Client: The target is a DUF7041 domain-containing protein from Pleocyemata, possibly just one domain of it. Its sequence: METPASYSTPFTLGRALSAAVTQVQLPPFSTIDTPTWFRQAEAQFRLKRVTNATTRADHVLSAIPDEIFPRISEWLECKGDDAIEYADLKAYLLQRFTPLPVA
My starting design is an 88-residue minibinder: DEKKIIKKLIIKLLKQQVILKNRIRDGDDDKSDEFYDLLEEALKRTKGNPPPIKVVEKLRNKSGSITLSDFKELKKIMKDLIKKLDEQ

Predicted structure:
């Protein structure tokens, strides 16, 4: 039983361990449609098996363009010595950059 | 010009500082090189009294993950550095 070569060979897979060993690649953070951006990010996290909340947050932070990053710096400073967790970061970014709920 | 380069450097440093904090809390010392490369570059651009580059090098070369106390020292160095760079 064979399928087309659309995936790695067994020896390659054994070396990889999991998708979490390879780099997650997120598109630059989008302020235009932030909820869709997070759906895409979470799809990547599932694909690469990234589950750790601080690791997910690190990837989100890395995806924020330099011209946008100063806009969130004050919130990050308010966290002080606390780790930046994905759920908190996501909630803040959605609140900050998603212009609408239905009133 | 030099001011715009420094401004971009400071933004990149602030981003990497937050990421470094998370990695320390997870016990992960991988990929710290970007933070330290940026910090050392910024220190070389400061004028006046010698910057605390030997302290930074000592922390960079420490085996394993640095402590949160060490991280707070790096934050203080970075805060003073950013202030100096803004004043130049």
């Amino acid at each position: 039983m064979e399928t087309p070569a659309s995936y790695s060979t067994p020896f390659t897979l054994g070396r990889a361990l999991s998708a979490a060993v390879t780099q997650v690649q997120l598109p630059p953070f989008s302020t235009i449609d932030t909820p869709t951006w997070f759906r895409q990010a979470e799809a990547q996290f599932r694909l690469k098996r990234v589950t750790n909340a601080t690791t997910r947050a690190d990837h989100v932070l890395s995806a924020i363009p330099d011209e946008i990053f100063p806009r969130i710096s004050e919130w990050l400073e308010c966290k002080g010595d606390d780790a930046i967790e994905y759920a908190d970061l996501k909630a803040y970014l959605l609140q900050r950059f998603t212009p609408l709920p239905v009133a | 010009d030099e001011k715009k380069i420094i401004k971009k450097l400071i933004i990149k440093l602030l981003k990497q500082q937050v990421i470094l904090k998370n990695r320390i809390r997870d016990g992960d010392d991988d990929k710290s090189d970007e933070f330290y490369d940026l910090l050392e570059e910024a220190l070389k651009r400061t004028k006046g009294n010698p910057p605390p580059i030997k302290v930074v090098e000592k922390l960079r070369n420490k085996s394993g993950s640095i402590t949160l106390s060490d991280f707070k020292e790096l934050k203080k160095i970075m805060k003073d550095l950013i202030k100096k760079l803004d004043e130049q």
Where does it sit?

Consultant: Mainly its first helix lies across a hydrophobic target patch, including Leu61, Phe69 and Leu76, bordered by acidic Asp58, Asp66 and Asp81. Every structure and binding effect here is computed, not measured. Substitutions are always in the binder, and each variant is compared with the parent sequence, the best design so far.

Client: Lys15 forms a salt bridge with target Asp66, hydrogen-bonds to Ile64's backbone and rests against Phe69. Does Lys15Tyr weaken the interaction?

Consultant: Yes, the predicted interaction weakens greatly, and no reliable pose emerges. Tyrosine probably cannot replace the positive charge facing Asp66.

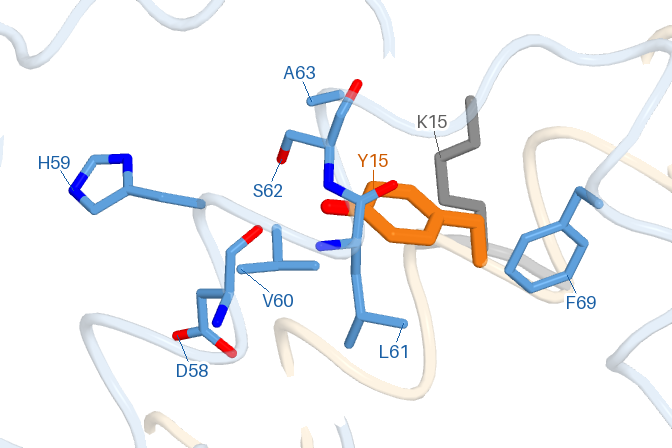
Lys15Tyr overlaid on the parent's pose near target Leu61 and Phe69, with the old side chain gray, the new orange and target residues blue. Only one of the repeated predictions is pictured each time, with dashes for its possible hydrogen bonds; a bond that most other predictions lack is treated as absent in the text.

Client: Does Lys15Leu, at that same Asp66 contact, reduce affinity?

Consultant: Yes, predicted affinity falls sharply, again with uncertain placement. Leucine offers neither charge nor a side-chain hydrogen bond, so hydrophobic contact alone seems insufficient.

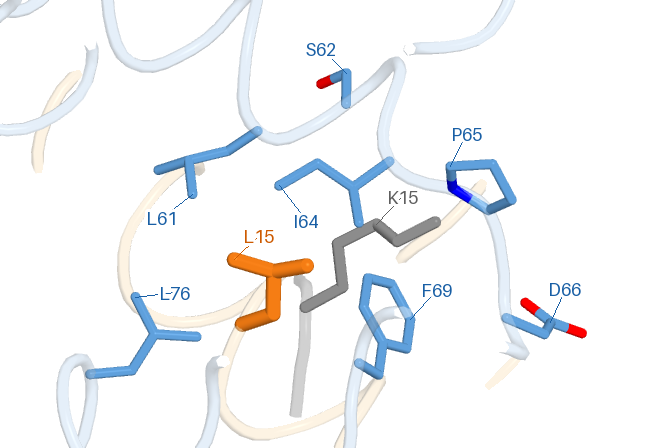
Lys15Leu near target Ile64, Asp66 and Phe69.

Client: Asn22 hydrogen-bonds to target Asp58 and Ile64's distant neighbor Ile84, through the latter's backbone, and touches Thr54. True or false: Asn22Tyr makes a weaker binder.

Consultant: True, it is modelled as far weaker, with no dependable pose. A bulky ring probably cannot reproduce the compact amide's hydrogen bonds.

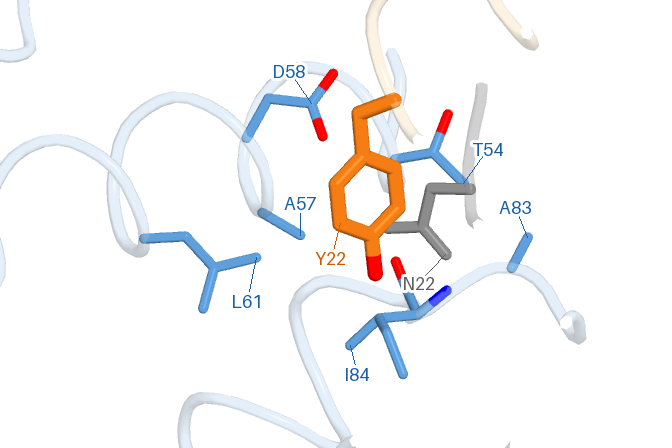
Asn22Tyr near target Thr54, Asp58 and Ile84.

Client: Lys31, in a loop, only grazes target Gln23. Does Lys31Glu weaken the interaction?

Consultant: Yes, the computed interaction weakens. The pose changes and glutamate finds no lasting partner. Local contacts don't explain the loss.

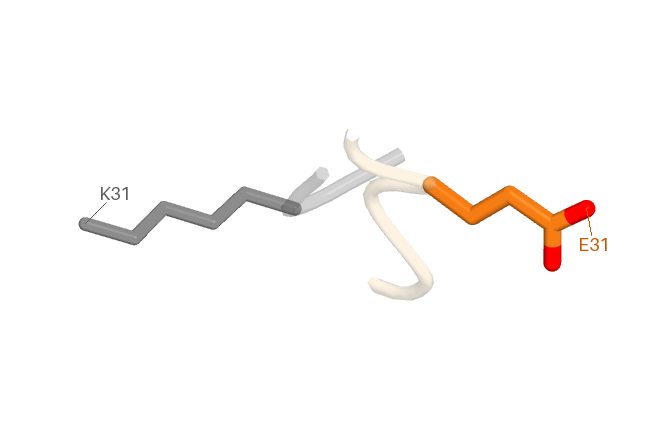
Lys31Glu, with the old binder overlaid on the new pose and no target residue close enough to draw.

Client: Lys72, on the fourth helix, forms a salt bridge with target Asp81. Does Lys72Arg reduce affinity?

Consultant: No, predicted affinity increases. Arginine keeps the bridge and also lies against Asp81, perhaps because its broad, flat tip offers more surface. This variant becomes the parent sequence.

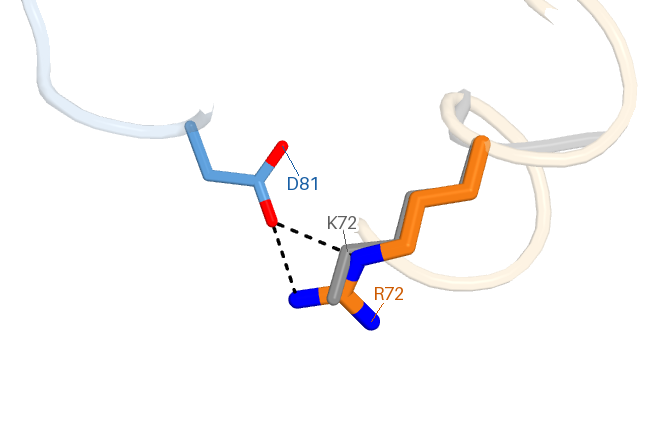
Lys72Arg beside target Asp81.

Client: In this parent, Lys31 has no persistent target contact. True or false: Lys31Phe makes a weaker binder.

Consultant: True, it is predicted to be much weaker and cannot be placed reliably. No lost contact accounts for that.

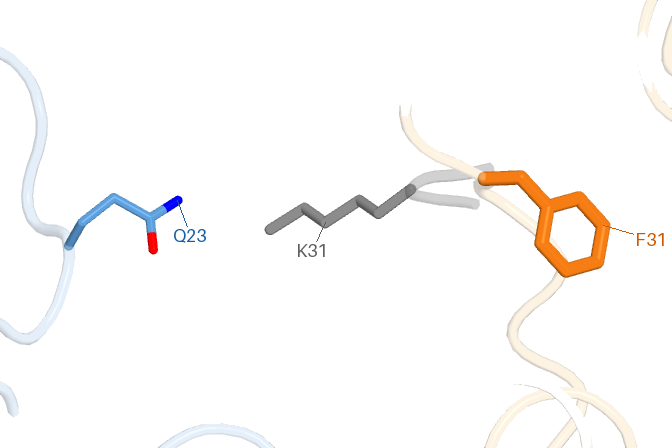
Lys31Phe overlaid on the parent's pose near target Gln23.

Client: Val18 nestles against target Leu61, Leu76 and Ile84. Does Val18Gln weaken the interaction?

Consultant: Yes, the modelled interaction weakens. Glutamine keeps only Leu76, and although binder Asp26 now leans on Thr54, binder Arg23 loses its salt bridge to Asp58. A polar amide likely suits this greasy patch poorly.

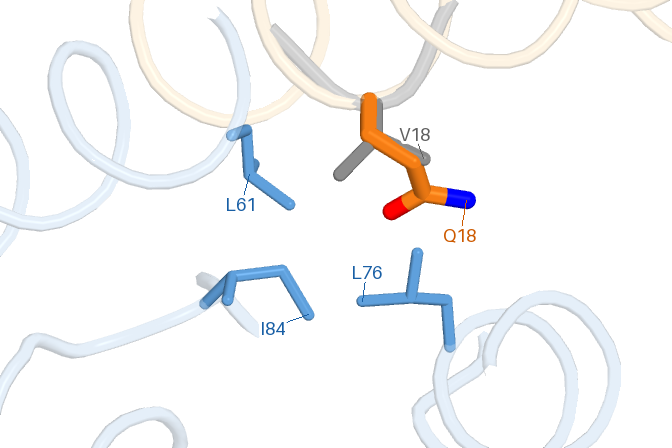
Val18Gln among target Leu61, Leu76 and Ile84.

Client: Phe71 has no regular partner on the target. Does Phe71Tyr reduce affinity?

Consultant: No, predicted affinity seems steady. Tyrosine just brushes Asp81, so its hydroxyl apparently adds little. The parent keeps phenylalanine.

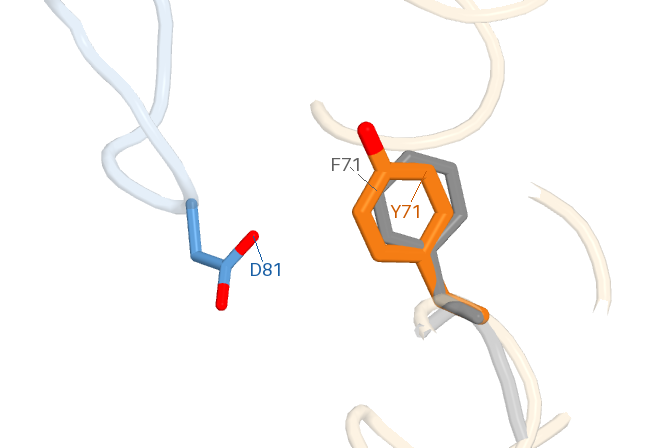
Phe71Tyr near target Asp81, with the old binder overlaid on the new pose.

Client: Lys21 hydrogen-bonds to the backbones of target Gly80 and Asp82 and lies along Asp81 and Asp82. True or false: Lys21Leu makes a weaker binder.

Consultant: True, predicted binding is far weaker, and the pose is doubtful. Leucine's side chain donates no hydrogen bonds, which this acidic loop probably needs.

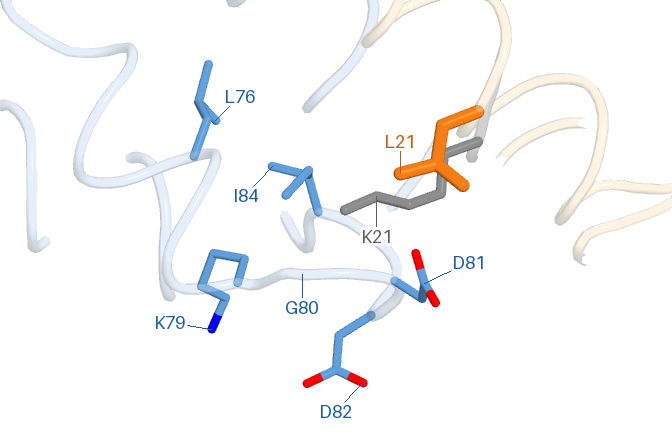
Lys21Leu near target Gly80, Asp81 and Asp82.

Client: Back at Lys31, which lacks a stable target partner, does Lys31Thr weaken the interaction?

Consultant: Yes, it weakens the predicted interaction. Threonine has no lasting contact either, so the interface offers no explanation. Lysine might help balance the binder's neighboring aspartates, but that is speculation.

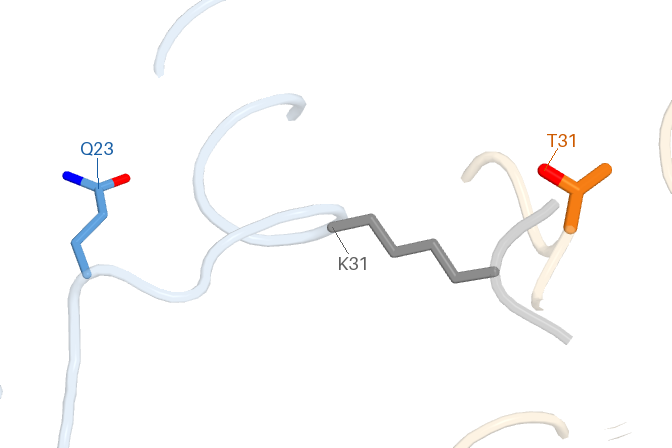
Lys31Thr near target Gln23.

Client: Does Asn22Ala, replacing the amide that bonds to target Asp58 and Ile84, reduce affinity?

Consultant: Yes, computed affinity drops steeply, with no trustworthy pose. Since small alanine and large tyrosine both fare badly, asparagine's hydrogen bonds probably matter beyond its size.

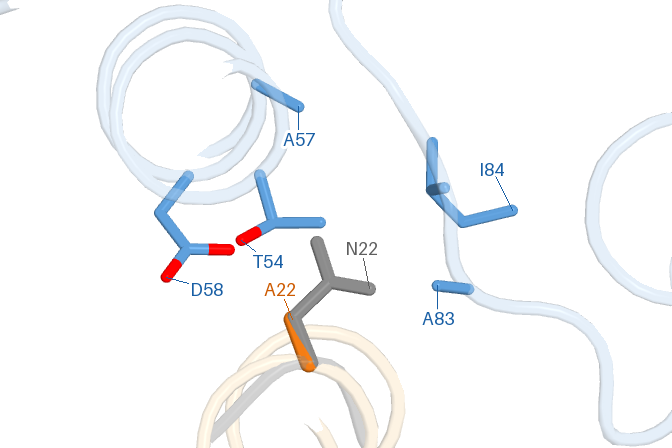
Asn22Ala overlaid on the parent's pose near target Thr54, Asp58 and Ile84.

Client: Arg25 hydrogen-bonds to target Asp81's backbone and rests on Ala83. True or false: Arg25Pro makes a weaker binder.

Consultant: True, it is expected to be much weaker. Proline holds no steady contact, while binder Val18 loses Ile84 and binder Lys21 stops packing against Asp82. Proline may distort the helix, spreading the damage.

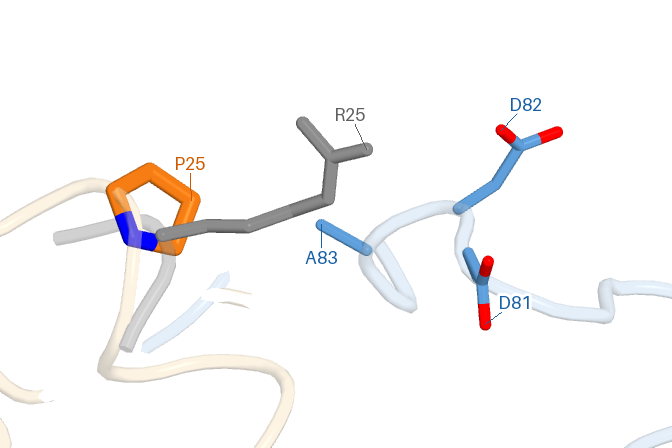
Arg25Pro near target Asp81, Asp82 and Ala83.

Client: Does Val18Glu, where valine meets target Leu61, Leu76 and Ile84, weaken the interaction?

Consultant: Yes, the predicted interaction weakens severely. As with glutamine, only Leu76 remains, and binder Arg23 loses its bridge to Asp58. Placing a charge among hydrophobic side chains probably costs more than a neutral amide.

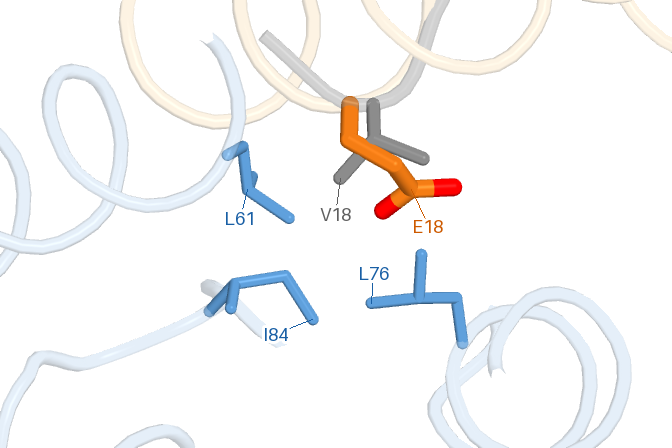
Val18Glu among target Leu61, Leu76 and Ile84.

Client: Ile11 sits against target Asp66, Phe69 and Pro70. Does Ile11Met reduce affinity?

Consultant: Yes, modelled affinity decreases greatly. Methionine retains only Pro70, and binder Lys12 loses its salt bridge to Asp66. Both side chains are hydrophobic, so isoleucine's branched shape likely matters.

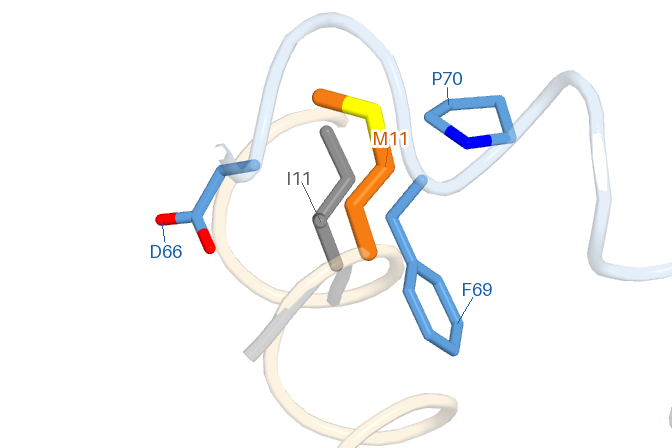
Ile11Met near target Asp66, Phe69 and Pro70.

Client: Arg23 forms a salt bridge with target Asp58. True or false: Arg23Pro makes a weaker binder.

Consultant: True, it is computed to be far weaker, without a settled pose. Proline removes the charge and probably disrupts the helix, and this variant cannot separate those effects.

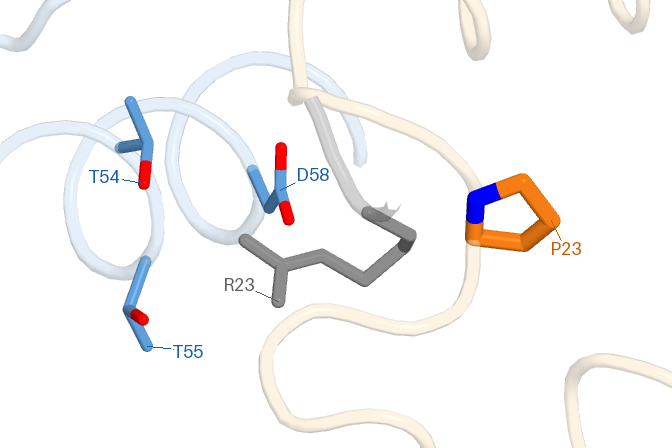
Arg23Pro overlaid on the parent's pose near target Thr54, Thr55 and Asp58.

Client: Lys12 pairs with target Asp66. Does Lys12Phe weaken the interaction?

Consultant: Yes, the predicted interaction is far weaker, and the binder's position is unclear. An uncharged ring cannot form that salt bridge, which likely helps anchor the helix.

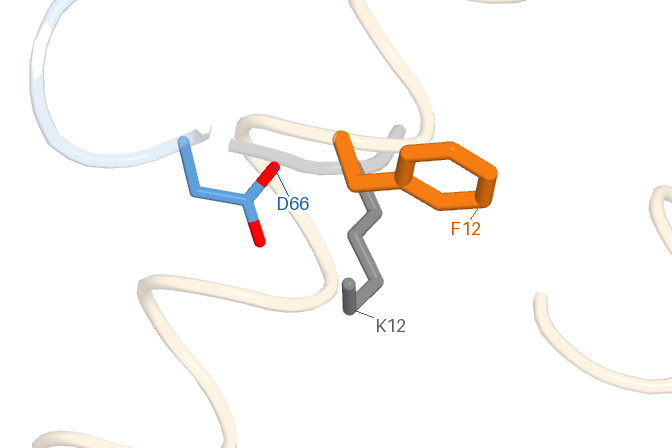
Lys12Phe overlaid on the parent's pose beside target Asp66.

Client: Does Val18Ser, within the target's Leu61, Leu76 and Ile84 cluster, reduce affinity?

Consultant: Yes, predicted affinity decreases. Serine scarcely reaches the two leucines and loses Ile84, although binder Asp26 gains packing against Thr54. It seems too small and polar to fill valine's place.

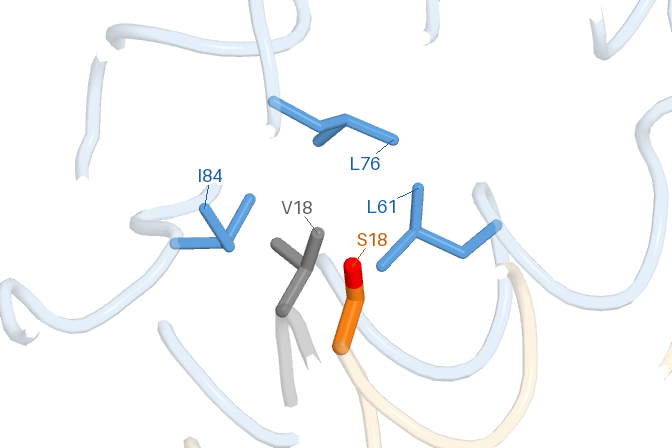
Val18Ser among target Leu61, Leu76 and Ile84.

Client: In the current parent, Lys15 bridges to target Asp66, bonds to Ile64's backbone and touches Leu61 and Phe69. True or false: Lys15Arg makes a weaker binder.

Consultant: False, it is predicted to become stronger. Arginine preserves those contacts and adds a hydrogen bond to Leu61's backbone. Unlike tyrosine or leucine, it keeps the charge, and its extra donors probably explain the gain. It is carried forward.

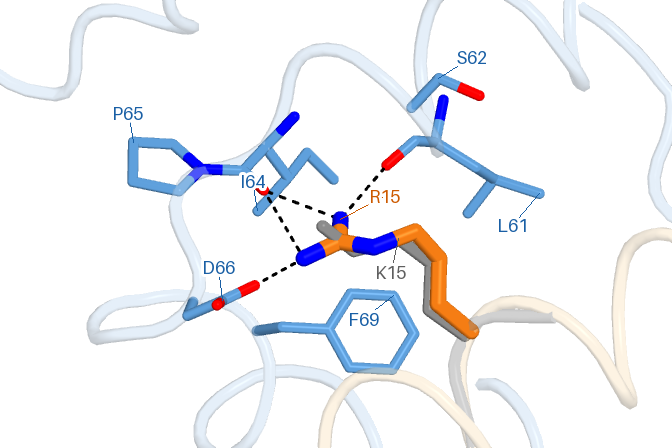
Lys15Arg near target Leu61, Ile64, Asp66 and Phe69.

Client: Which design is best overall?

Consultant: The one combining Lys72Arg and Lys15Arg. It is predicted to bind far better than the starting design, and its interface is modelled with confidence. Its sequence: DEKKIIKKLIIKLLRQQVILKNRIRDGDDDKSDEFYDLLEEALKRTKGNPPPIKVVEKLRNKSGSITLSDFRELKKIMKDLIKKLDEQ

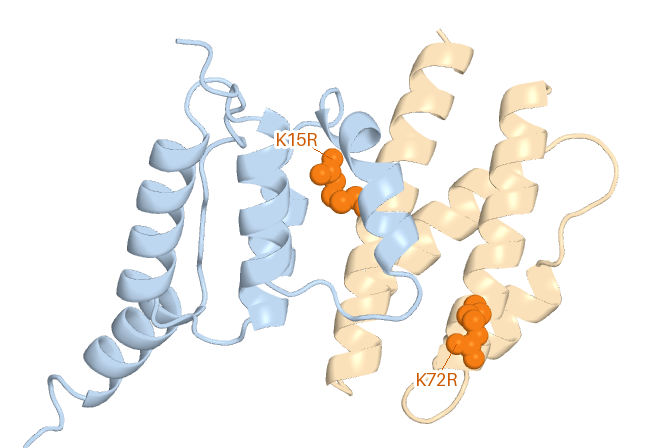
The final complex, with the target pale blue, the binder pale orange and the Lys15Arg and Lys72Arg side chains as orange spheres.

Client: What does this target want from a binder?

Consultant: The predictions favor hydrophobic contacts flanked by positive charges and hydrogen bonds, mostly along one helix. Branched Ile11 suits target Phe69 and Pro70, and Val18 suits Leu61, Leu76 and Ile84. Binder Lys12 and Arg15 meet Asp66, Arg23 meets Asp58, and Arg72 meets Asp81, with arginine preferred to lysine at 15 and 72. Binder Lys21 and Arg25 donate hydrogen bonds to the backbone of the target's acidic loop, while Asn22 links Asp58 and Ile84.

They disfavor uncharged replacements at binder positions 12, 15 and 21, polar or acidic residues at 18, methionine at 11, losing the amide at 22, and proline in the contact helix. They also favor keeping Lys31, though its contacts don't reveal why.